The target was a DUF4276 family protein from Pseudomonadota.

Target sequence (residues unprefixed): MIRLGISVEGATEREFVTRVLAPVLAQNQVFASPIDMRGRVSLERIDKELSKLMAMFDHVTTFYDFYGFHKRPPGDVYALEDAINGLVPEDKRHRFTPYVQQYEFEALVLAVPGHA

Starting antibody Fv (H: heavy, L: light, each numbered sequentially): VH: EVQLQESGPSLVKPSQTLSLTCSVTGDSILINRWSWIRKFPGNKLEYMGYIHYFGKTNYHPSLKSRISITRDTSKNQYYLQLNSVTTEDTATYYCARPGFEYWGQGTSVTVSS VL: DIVLTQSPATLSVTPGDSVSLSCRASQSISNLLHWYQQKSHESPRLLIKYASTLESGIPSRFSGSGSGTDFTLSINSVETEDFGMYFCQQVSQSPRTFGGGTKLEIK

A model of the two together, with the target as the first chain:
């Protein structure tokens, strides 16, 4: 049993986690809770909140929009995930998996069960 | 510690489908991205694509018409299928975790009549 | 696609020599470049992230420098286990691309 925190940007992503991701993850004993950042994220905002998130859960991941990311550093989506990962102390990184998506509306549509 | 191991045929005929398996231990494929990379004779490395923890995939544009990455979470395995192979698909194939800090040992695949 | 050009293609050295390997990008990629080592019959191993950050567990004789388009991997006092292939990878944009590699071999 794993308690997974998923940091999200708003209500749409919170609903996606609750209605789509959490049921699938629960089948594998991973219990996901969305944590709403209430608006666009930046490296600065994530840095301020990340230690609290890490204290609440066994593992933490994110669900942020690449194109909507505020003050996004240069590089591809993987470079942005690495930048977010760099906010976590090295000894705690095994409990953290940053995820940034590039096609927000398509990801929500394609994640509906049975849609493929 | 995370370990990845590729398996599959070492020889495939042109026009057939190449099918490979990556077996993962020490981590769950439900979390993170899980990728395939290949190395051609002459040492050129090519990123092929990945599958994410909610089943979404992302493929290199040059391969998108021929590639499929899937998974079986009950076996903690993910798979590569590459359709309609040619001799130009002869390579060593690696599975890898995101950021490429964990790689499998690689499996050599030859495409030949 | 961003093209990475590594030079020289082959570098023949004696253990104890210090060497530098070059990677040049076709456009500016800031510091968004990684270095990998691949020994015979092994999988690639990450050495350096973001041009200059040494990965955990990598010996301090390895270092990286550069920004923009010109990048260098340096090995101070090459050891026998260092012979093999070295690749750079750009992480600035998709698709990520690798350089053609430099073979470090014993003279």
């Amino acid at each position: 049993m794993i308690r997974l925190g998923i940091s999200v940007e708003g209500a749409t992503e919170r609903e996606f986690v609750t209605r789509v991701l959490a049921p699938v993850l629960a089948q594998n004993q991973v219990f996901a809770s969305p944590i709403d950042m209430r608006g666009r994220v930046s490296l600065e905002r994530i840095d301020k909140e990340l230690s609290k998130l890490m204290a609440m859960f066994d593992h933490v991941t994110t669900f942020y929009d690449f194109y909507g990311f505020h003050k996004r550093p240069p590089g591809d989506v993987y470079a942005l995930e690495d930048a977010i990962n760099g906010l976590v102390p090295e000894d705690k990184r095994h409990r953290f998996t940053p995820y940034v998506q590039q096609y927000e509306f398509e990801a929500l549509v394609l994640a509906v069960p049975g849609h493929a | 510690e995370v370990q990845l191991q590729e398996s599959g045929p070492s020889l495939v005929k042109p026009s057939q489908t190449l099918s490979l398996t990556c077996s993962v231990t020490g981590d769950s494929i439900l979390i993170n991205r899980w990728s395939w990379i290949r190395k051609f004779p002459g040492n050129k490395l090519e990123y092929m694509g990945y599958i994410h923890y909610f089943g979404k995939t992302n493929y290199h544009p040059s391969l998108k018409s021929r590639i499929s990455i899937t998974r079986d979470t009950s076996k903690n395995q993910y798979y590569l299928q590459l359709n309609s192979v040619t001799t130009e698909d002869t390579a060593t194939y690696y599975c890898a975790r995101p950021g490429f800090e964990y790689w499998g040992q690689g499996t050599s695949v030859t495409v030949s009549s | 696609d961003i093209v990475l050009t590594q030079s020289p293609a082959t570098l023949s050295v004696t253990p104890g020599d210090s060497v530098s390997l070059s990677c040049r990008a076709s456009q500016s990629i800031s510091n968004l470049l990684h270095w990998y080592q691949q020994k015979s019959h092994e999988s690639p191993r990450l050495l350096i992230k973001y041009a200059s950050t040494l990965e955990s567990g990598i010996p301090s004789r390895f270092s990286g420098s550069g920004s923009g388009t010109d990048f260098t991997l340096s090995i101070n006092s090459v050891e026998t286990e260092d012979f093999g292939m070295y690749f750079c990878q750009q992480v600035s944009q998709s698709p990520r691309t690798f350089g053609g590699g430099t073979k470090l071999e014993i003279k």

Nothing here was measured; all structures and outcomes were predicted.

## Mutant 1: L:Ser92 and L:Ser94

Swapping L:serine 92 to proline and L:serine 94 to leucine was expected to hurt relative to the starting design, the initial baseline. In CDR-L3, L:Ser92 had shared a backbone hydrogen bond with the target's Asp76, which L:Ser94 only grazed. The mutant could not be placed reliably on the target, leaving its contacts unknown.

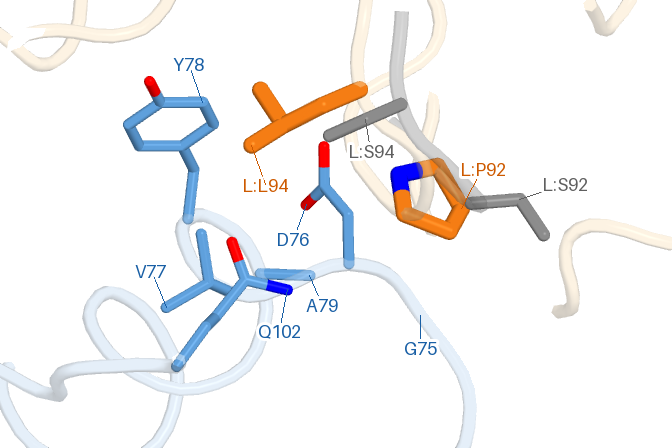
L:Ser92 to proline and L:Ser94 to leucine, overlaid on the baseline pose near Asp76 and Tyr78, with old side chains gray, new ones orange and target residues blue. Dashes in these pictures mark polar contacts in a single prediction; some don't hold up in repeat predictions, and the text doesn't count them.

## Mutant 2: H:Asn32 and H:Arg33

In CDR-H1, H:asparagine 32 to histidine with H:arginine 33 to phenylalanine was expected to hurt. H:Asn32 had rested against Thr97, while H:Arg33 touched Tyr78 and Tyr99, formed a salt bridge with Glu81 and hydrogen-bonded to the Val100 backbone. No convincing binding mode emerged. Phenylalanine cannot supply those polar interactions, a plausible cause, although neither swap was tested alone.

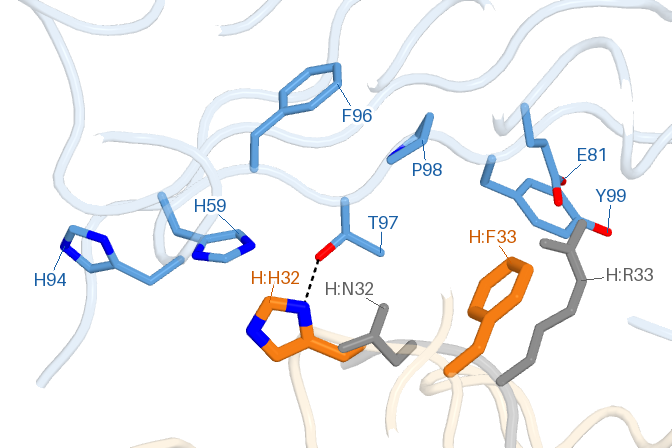
H:Asn32 to histidine and H:Arg33 to phenylalanine, near Glu81, Thr97 and Tyr99.

## Mutant 3: L:Ser92

On its own, L:serine 92 to proline was expected to hurt, and the complex was again uncertain. Proline lacks an amide hydrogen and restricts loop geometry, so it may have disrupted the backbone pairing with Asp76.

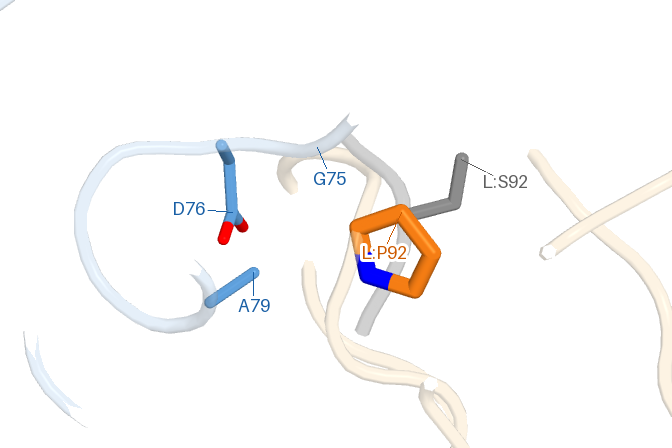
L:Ser92 to proline, beside Gly75, Asp76 and Ala79.

## Mutant 4: L:Leu32

Trimming L:leucine 32 to alanine was expected to hurt. This CDR-L1 leucine had leaned on Pro74 in a target loop. A methyl group probably could not fill the same space, though there was no dependable pose to check.

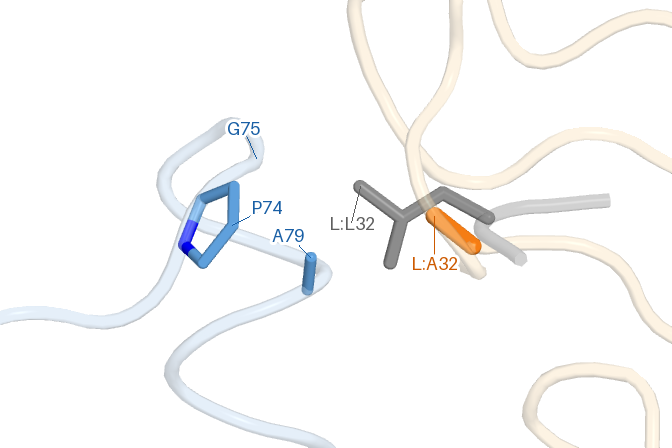
L:Leu32 to alanine, near Pro74, Gly75 and Ala79.

## Mutant 5: L:Tyr50 and L:Ser92

Together, L:tyrosine 50 to phenylalanine and L:serine 92 to phenylalanine were expected to help, and both entered the baseline. In CDR-L2, L:Phe50 still lay against Asp82 but lacked the tyrosine's hydrogen bond to it. L:Phe92 kept the backbone bond to Asp76 and added packing against Pro74 and Gly75, a natural surface for a flat ring.

The pose also moved. H:Tyr53 gained a hydrogen bond to Thr61, H:Lys56 a salt bridge to Glu104, and L:Ser30 contact with Pro74. H:Ile31 eased away from Thr97, and H:Arg33 from Tyr99 and Val100. The benefit could not be assigned to either swap.

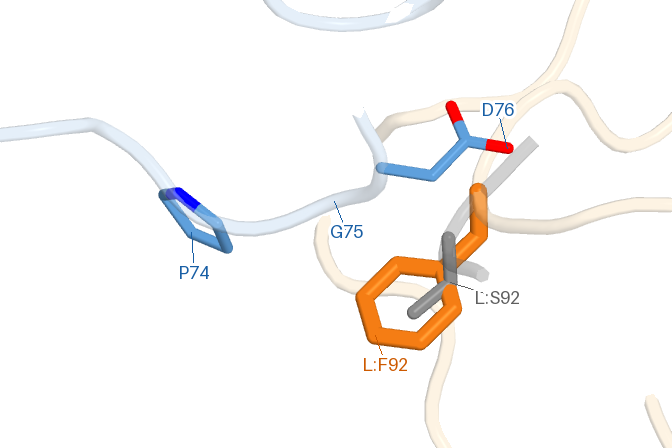
L:Ser92 to phenylalanine, beside Pro74, Gly75 and Asp76.

## Mutant 6: H:His52 and L:Leu32

This mutant combined H:histidine 52 to lysine with L:leucine 32 to asparagine and was expected to hurt badly. H:His52, in CDR-H2, had sat against Tyr99, while L:Leu32 by now only brushed Pro74, Gly75 and Ala79. Losing a ring or putting a polar amide beside that nonpolar patch could have mattered, but no trustworthy complex was available to show how.

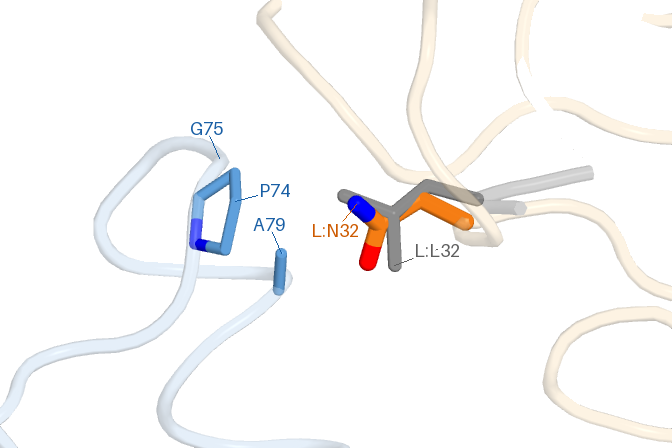
L:Leu32 to asparagine, near Pro74, Gly75 and Ala79.

## Mutant 7: H:Tyr53

Little change was expected from H:tyrosine 53 to phenylalanine, and the baseline stood. This CDR-H2 residue traded its hydrogen bond to Thr61 for packing against Leu4, Leu25 and Thr61, while L:Arg96 picked up a hydrogen bond to the Tyr78 backbone. The gains may have roughly offset the loss.

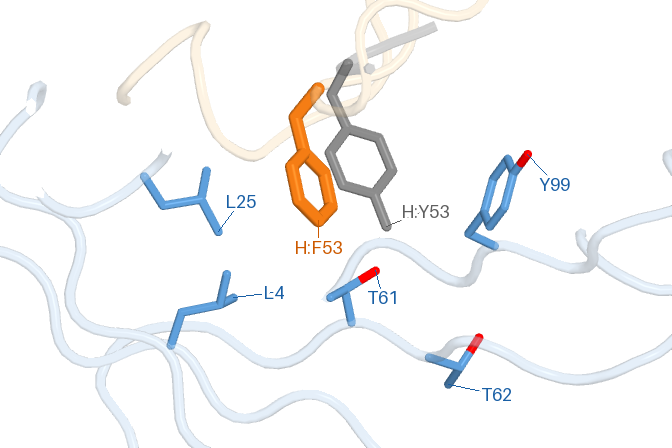
H:Tyr53 to phenylalanine, among Leu4, Leu25 and Thr61.

## Mutant 8: H:Phe54

Changing H:phenylalanine 54 to isoleucine was expected to be about neutral, so it was not kept. The CDR-H2 ring had reached Leu21, Tyr99 and Leu108, whereas isoleucine retained only Tyr99. The leucine contacts apparently contributed little.

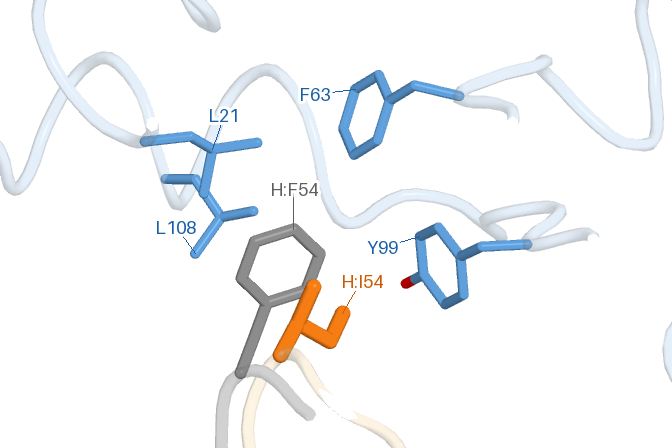
H:Phe54 to isoleucine, near Leu21, Tyr99 and Leu108.

## Mutant 9: H:Arg33 and L:Val91

H:arginine 33 to lysine plus L:valine 91 to tryptophan was expected to hurt severely. H:Arg33 had paired with Glu81, and L:Val91 in CDR-L3 had skimmed Asp76 and Ala79. The mutant had no well-defined placement. Lysine keeps the charge but not arginine's forked hydrogen-bonding group, and tryptophan may have crowded the interface; either could have been responsible.

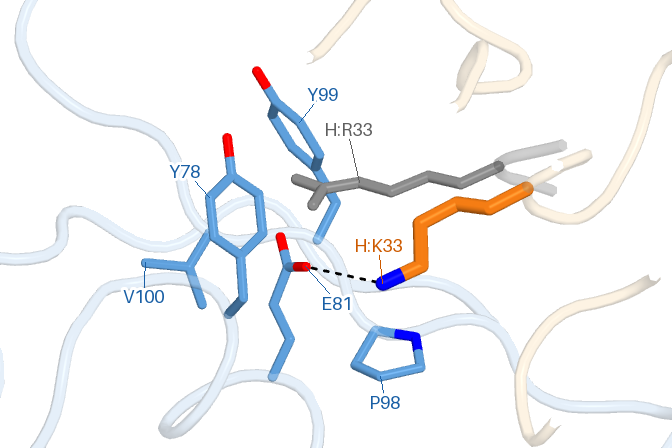
H:Arg33 to lysine, near Tyr78, Glu81 and Tyr99.

## Mutant 10: H:Asn32 and H:Tyr50

The swaps H:asparagine 32 to phenylalanine and H:tyrosine 50 to phenylalanine were expected to help, and both were carried forward. H:Phe32 gave up the asparagine's hydrogen bond to Thr97 and found no lasting partner. In CDR-H2, H:Phe50 settled against Tyr78, where the tyrosine had no longer held a consistent contact.

H:His52 also met Tyr78 and L:Ser94 gained a hydrogen bond to Asp76, while H:Tyr53 lost its bond to Thr61. Better aromatic packing around Tyr78 was a reasonable explanation, but the swaps were never separated.

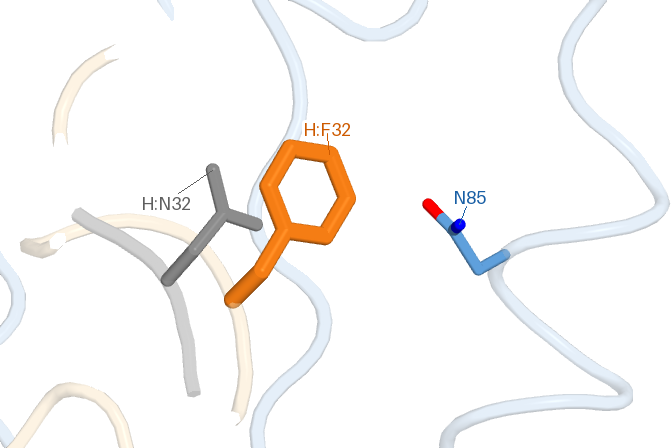
H:Asn32 to phenylalanine near Asn85, with the earlier binder overlaid on the new pose.

## Mutant 11: H:Arg33 and L:Arg96

Changing H:arginine 33 to alanine and L:arginine 96 to phenylalanine was expected to hurt a great deal. H:Arg33 had lain against Tyr78 and formed salt bridges with Glu81 and Asp82, while L:Arg96 in CDR-L3 paired with Asp76. No credible pose remained, probably because this acidic stretch had lost its positive partners.

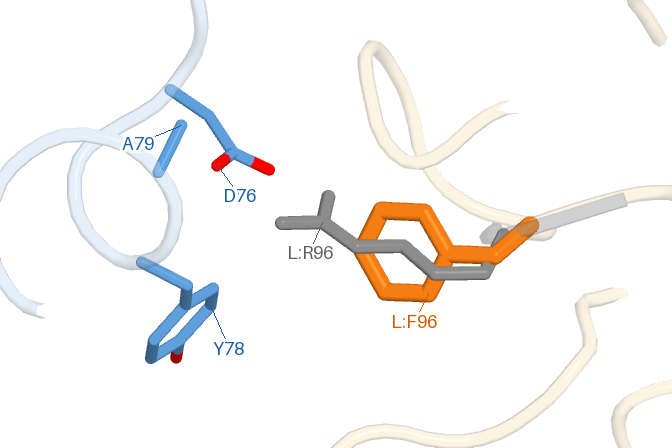
L:Arg96 to phenylalanine, overlaid on the baseline pose near Asp76, Tyr78 and Ala79.

## Mutant 12: L:Leu32

The single swap of L:leucine 32 to methionine was expected to hurt. Methionine made fuller contact with Pro74 than leucine had, but H:His52 came off Tyr78. Those contacts did not clearly explain the result.

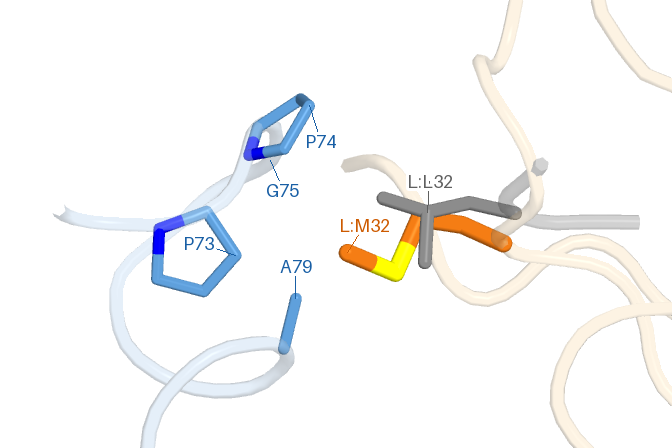
L:Leu32 to methionine, beside Pro73, Pro74 and Gly75.

## Mutant 13: L:Val91 and L:Ser94

With L:valine 91 to leucine and L:serine 94 to arginine, the change was expected to hurt. L:Leu91 stayed marginal, grazing Asp76 and Asp82 as well as Ala79. L:Arg94 kept the backbone bond to Asp76 and reached Tyr78, but lost the serine's side-chain bond to Asp76.

Elsewhere, H:Phe32 met His59, H:Tyr53 regained its bond to Thr61, and H:His52 left Tyr78. A well-placed hydroxyl may have been worth more than the additions, though the leucine could have shared the blame.

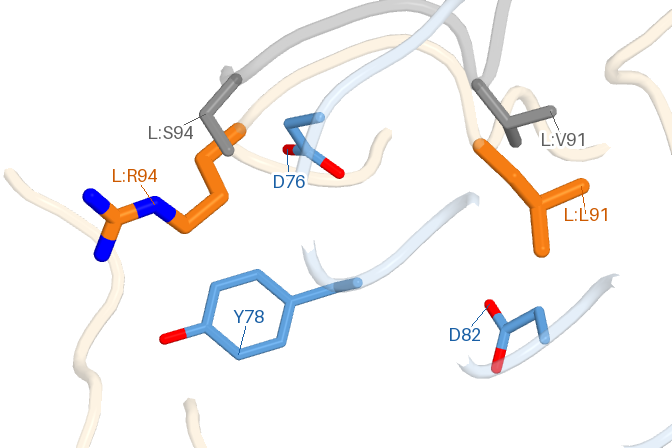
L:Val91 to leucine and L:Ser94 to arginine, near Asp76, Tyr78 and Asp82.

## Mutant 14: H:Phe54 and H:Asn58

No real difference was expected from H:phenylalanine 54 to proline with H:asparagine 58 to lysine, and neither was retained. Proline preserved the Tyr99 contact, and H:Lys58 in CDR-H2 brushed Tyr78 much as asparagine had. H:Lys56 gained packing and a hydrogen bond with Tyr78, perhaps compensating as H:His52 lost that ring.

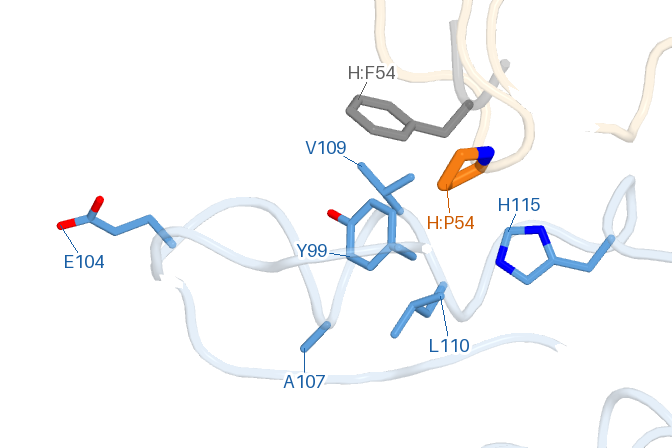
H:Phe54 to proline, near Tyr99, Glu104 and Leu110.

## Mutant 15: H:His52

Swapping H:histidine 52 to arginine was expected to neither help nor hurt much, so histidine stayed. It had touched Tyr78 and hydrogen-bonded to Glu81. In an altered pose, arginine contacted both Tyr78 and Tyr99 and formed a salt bridge with Glu81. The extra charge may have added little because H:Arg33 already engaged that glutamate.

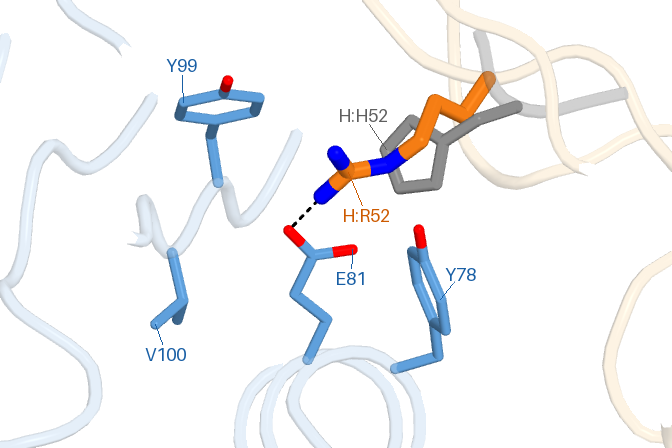
H:His52 to arginine, among Tyr78, Glu81 and Tyr99.

## Mutant 16: H:His52 and L:Arg96

Pairing H:histidine 52 to phenylalanine with L:arginine 96 to serine was expected to hurt substantially. Phenylalanine could not reproduce the histidine's hydrogen bond to Glu81, nor serine the salt bridge to Asp76, and the binding mode was unresolved. As in mutant 11, L:Arg96 was a suspect, but its effect was not isolated.

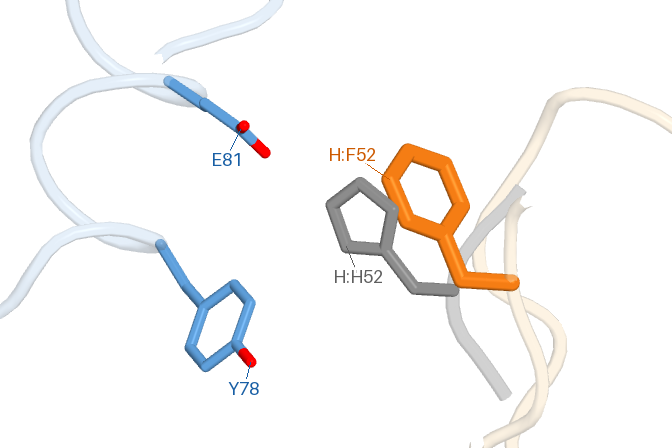
H:His52 to phenylalanine, overlaid on the baseline pose beside Tyr78 and Glu81.

## Mutant 17: H:His52 and H:Phe54

H:histidine 52 to arginine alongside H:phenylalanine 54 to glycine was expected to have little effect, leaving the baseline unchanged. Arginine repeated its contacts from mutant 15 and added a hydrogen bond to the Val100 backbone. Glycine gave up Tyr99 and scarcely reached Ala111.

As the binder repositioned, H:Leu30 met Pro113 and H:Phe32 met Pro98, while L:Ser94 lost a hydrogen bond to Asp76. The ring of H:Phe54 again looked dispensable.

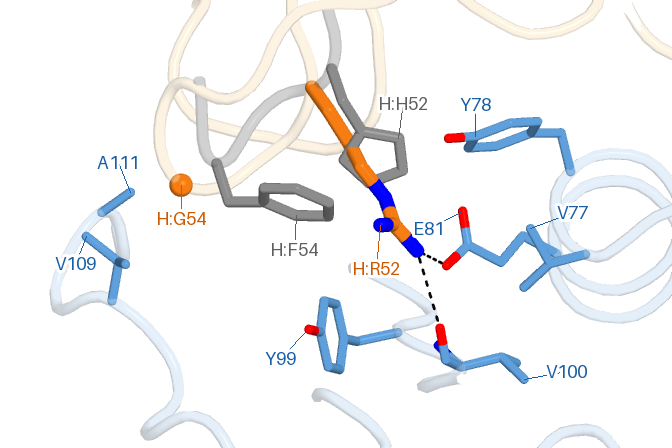
H:His52 to arginine and H:Phe54 to glycine, near Glu81, Tyr99, Val100 and Ala111.

## Mutant 18: H:Ile31

In CDR-H1, H:isoleucine 31 to serine was expected to help, and it joined the baseline. Isoleucine had only skimmed Thr97, and serine made no persistent target contact. The pose changed, however, bringing H:Phe32 against Asn85 and Pro98 and taking H:His52 off Tyr78. The benefit was probably indirect, with the smaller residue letting the neighboring ring settle.

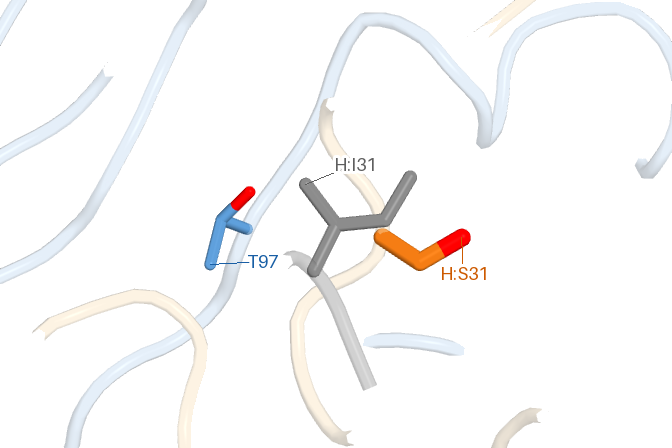
H:Ile31 to serine, beside Thr97.

## The resulting design

Mutant 18 was the best overall. It carried H:Ser31, H:Phe32, H:Phe50, L:Phe50 and L:Phe92, which together were expected to help greatly relative to the start, although confidence in the predicted interface was only moderate.

Final sequence: VH: EVQLQESGPSLVKPSQTLSLTCSVTGDSILSFRWSWIRKFPGNKLEYMGFIHYFGKTNYHPSLKSRISITRDTSKNQYYLQLNSVTTEDTATYYCARPGFEYWGQGTSVTVSS VL: DIVLTQSPATLSVTPGDSVSLSCRASQSISNLLHWYQQKSHESPRLLIKFASTLESGIPSRFSGSGSGTDFTLSINSVETEDFGMYFCQQVFQSPRTFGGGTKLEIK

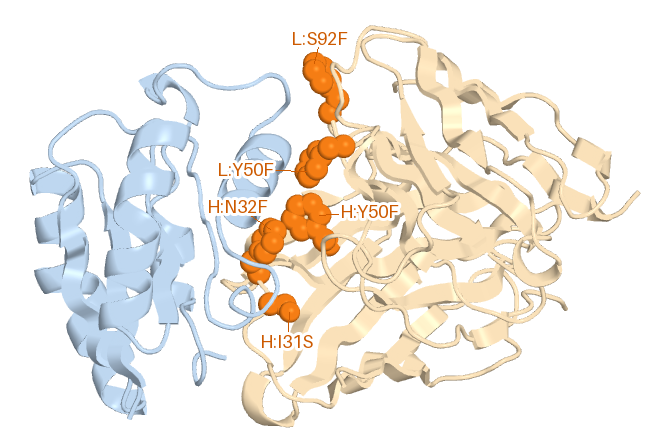
The whole final complex, with the target pale blue, the binder pale orange and side chains that differ from the start as orange spheres.

The predictions favored positive side chains facing the target's acidic residues: H:Arg33 at Glu81 and Asp82, L:Arg96 at Asp76, and H:Lys56 at Glu104. Asp76 also took hydrogen bonds from the small, polar L:Ser94 and paired with the L:Phe92 backbone. Around these, they favored aromatic packing, with L:Phe92 on Pro74 and Gly75, H:Phe50 on Tyr78, and H:Phe32 on Glu81, Asn85 and Pro98, next to a small H:Ser31.

CDR-H2 was more tolerant near Tyr99. H:His52 could become arginine, H:Tyr53 could lose its hydroxyl, and H:Phe54 could shrink. The changes to avoid were proline at L:92 and replacing L:Leu32, where every alternative tried fared worse, alone or in a pair. Above all, the predictions favored keeping H:Arg33 and L:Arg96: each was changed only alongside another swap, but every such mutant lost a reliable pose.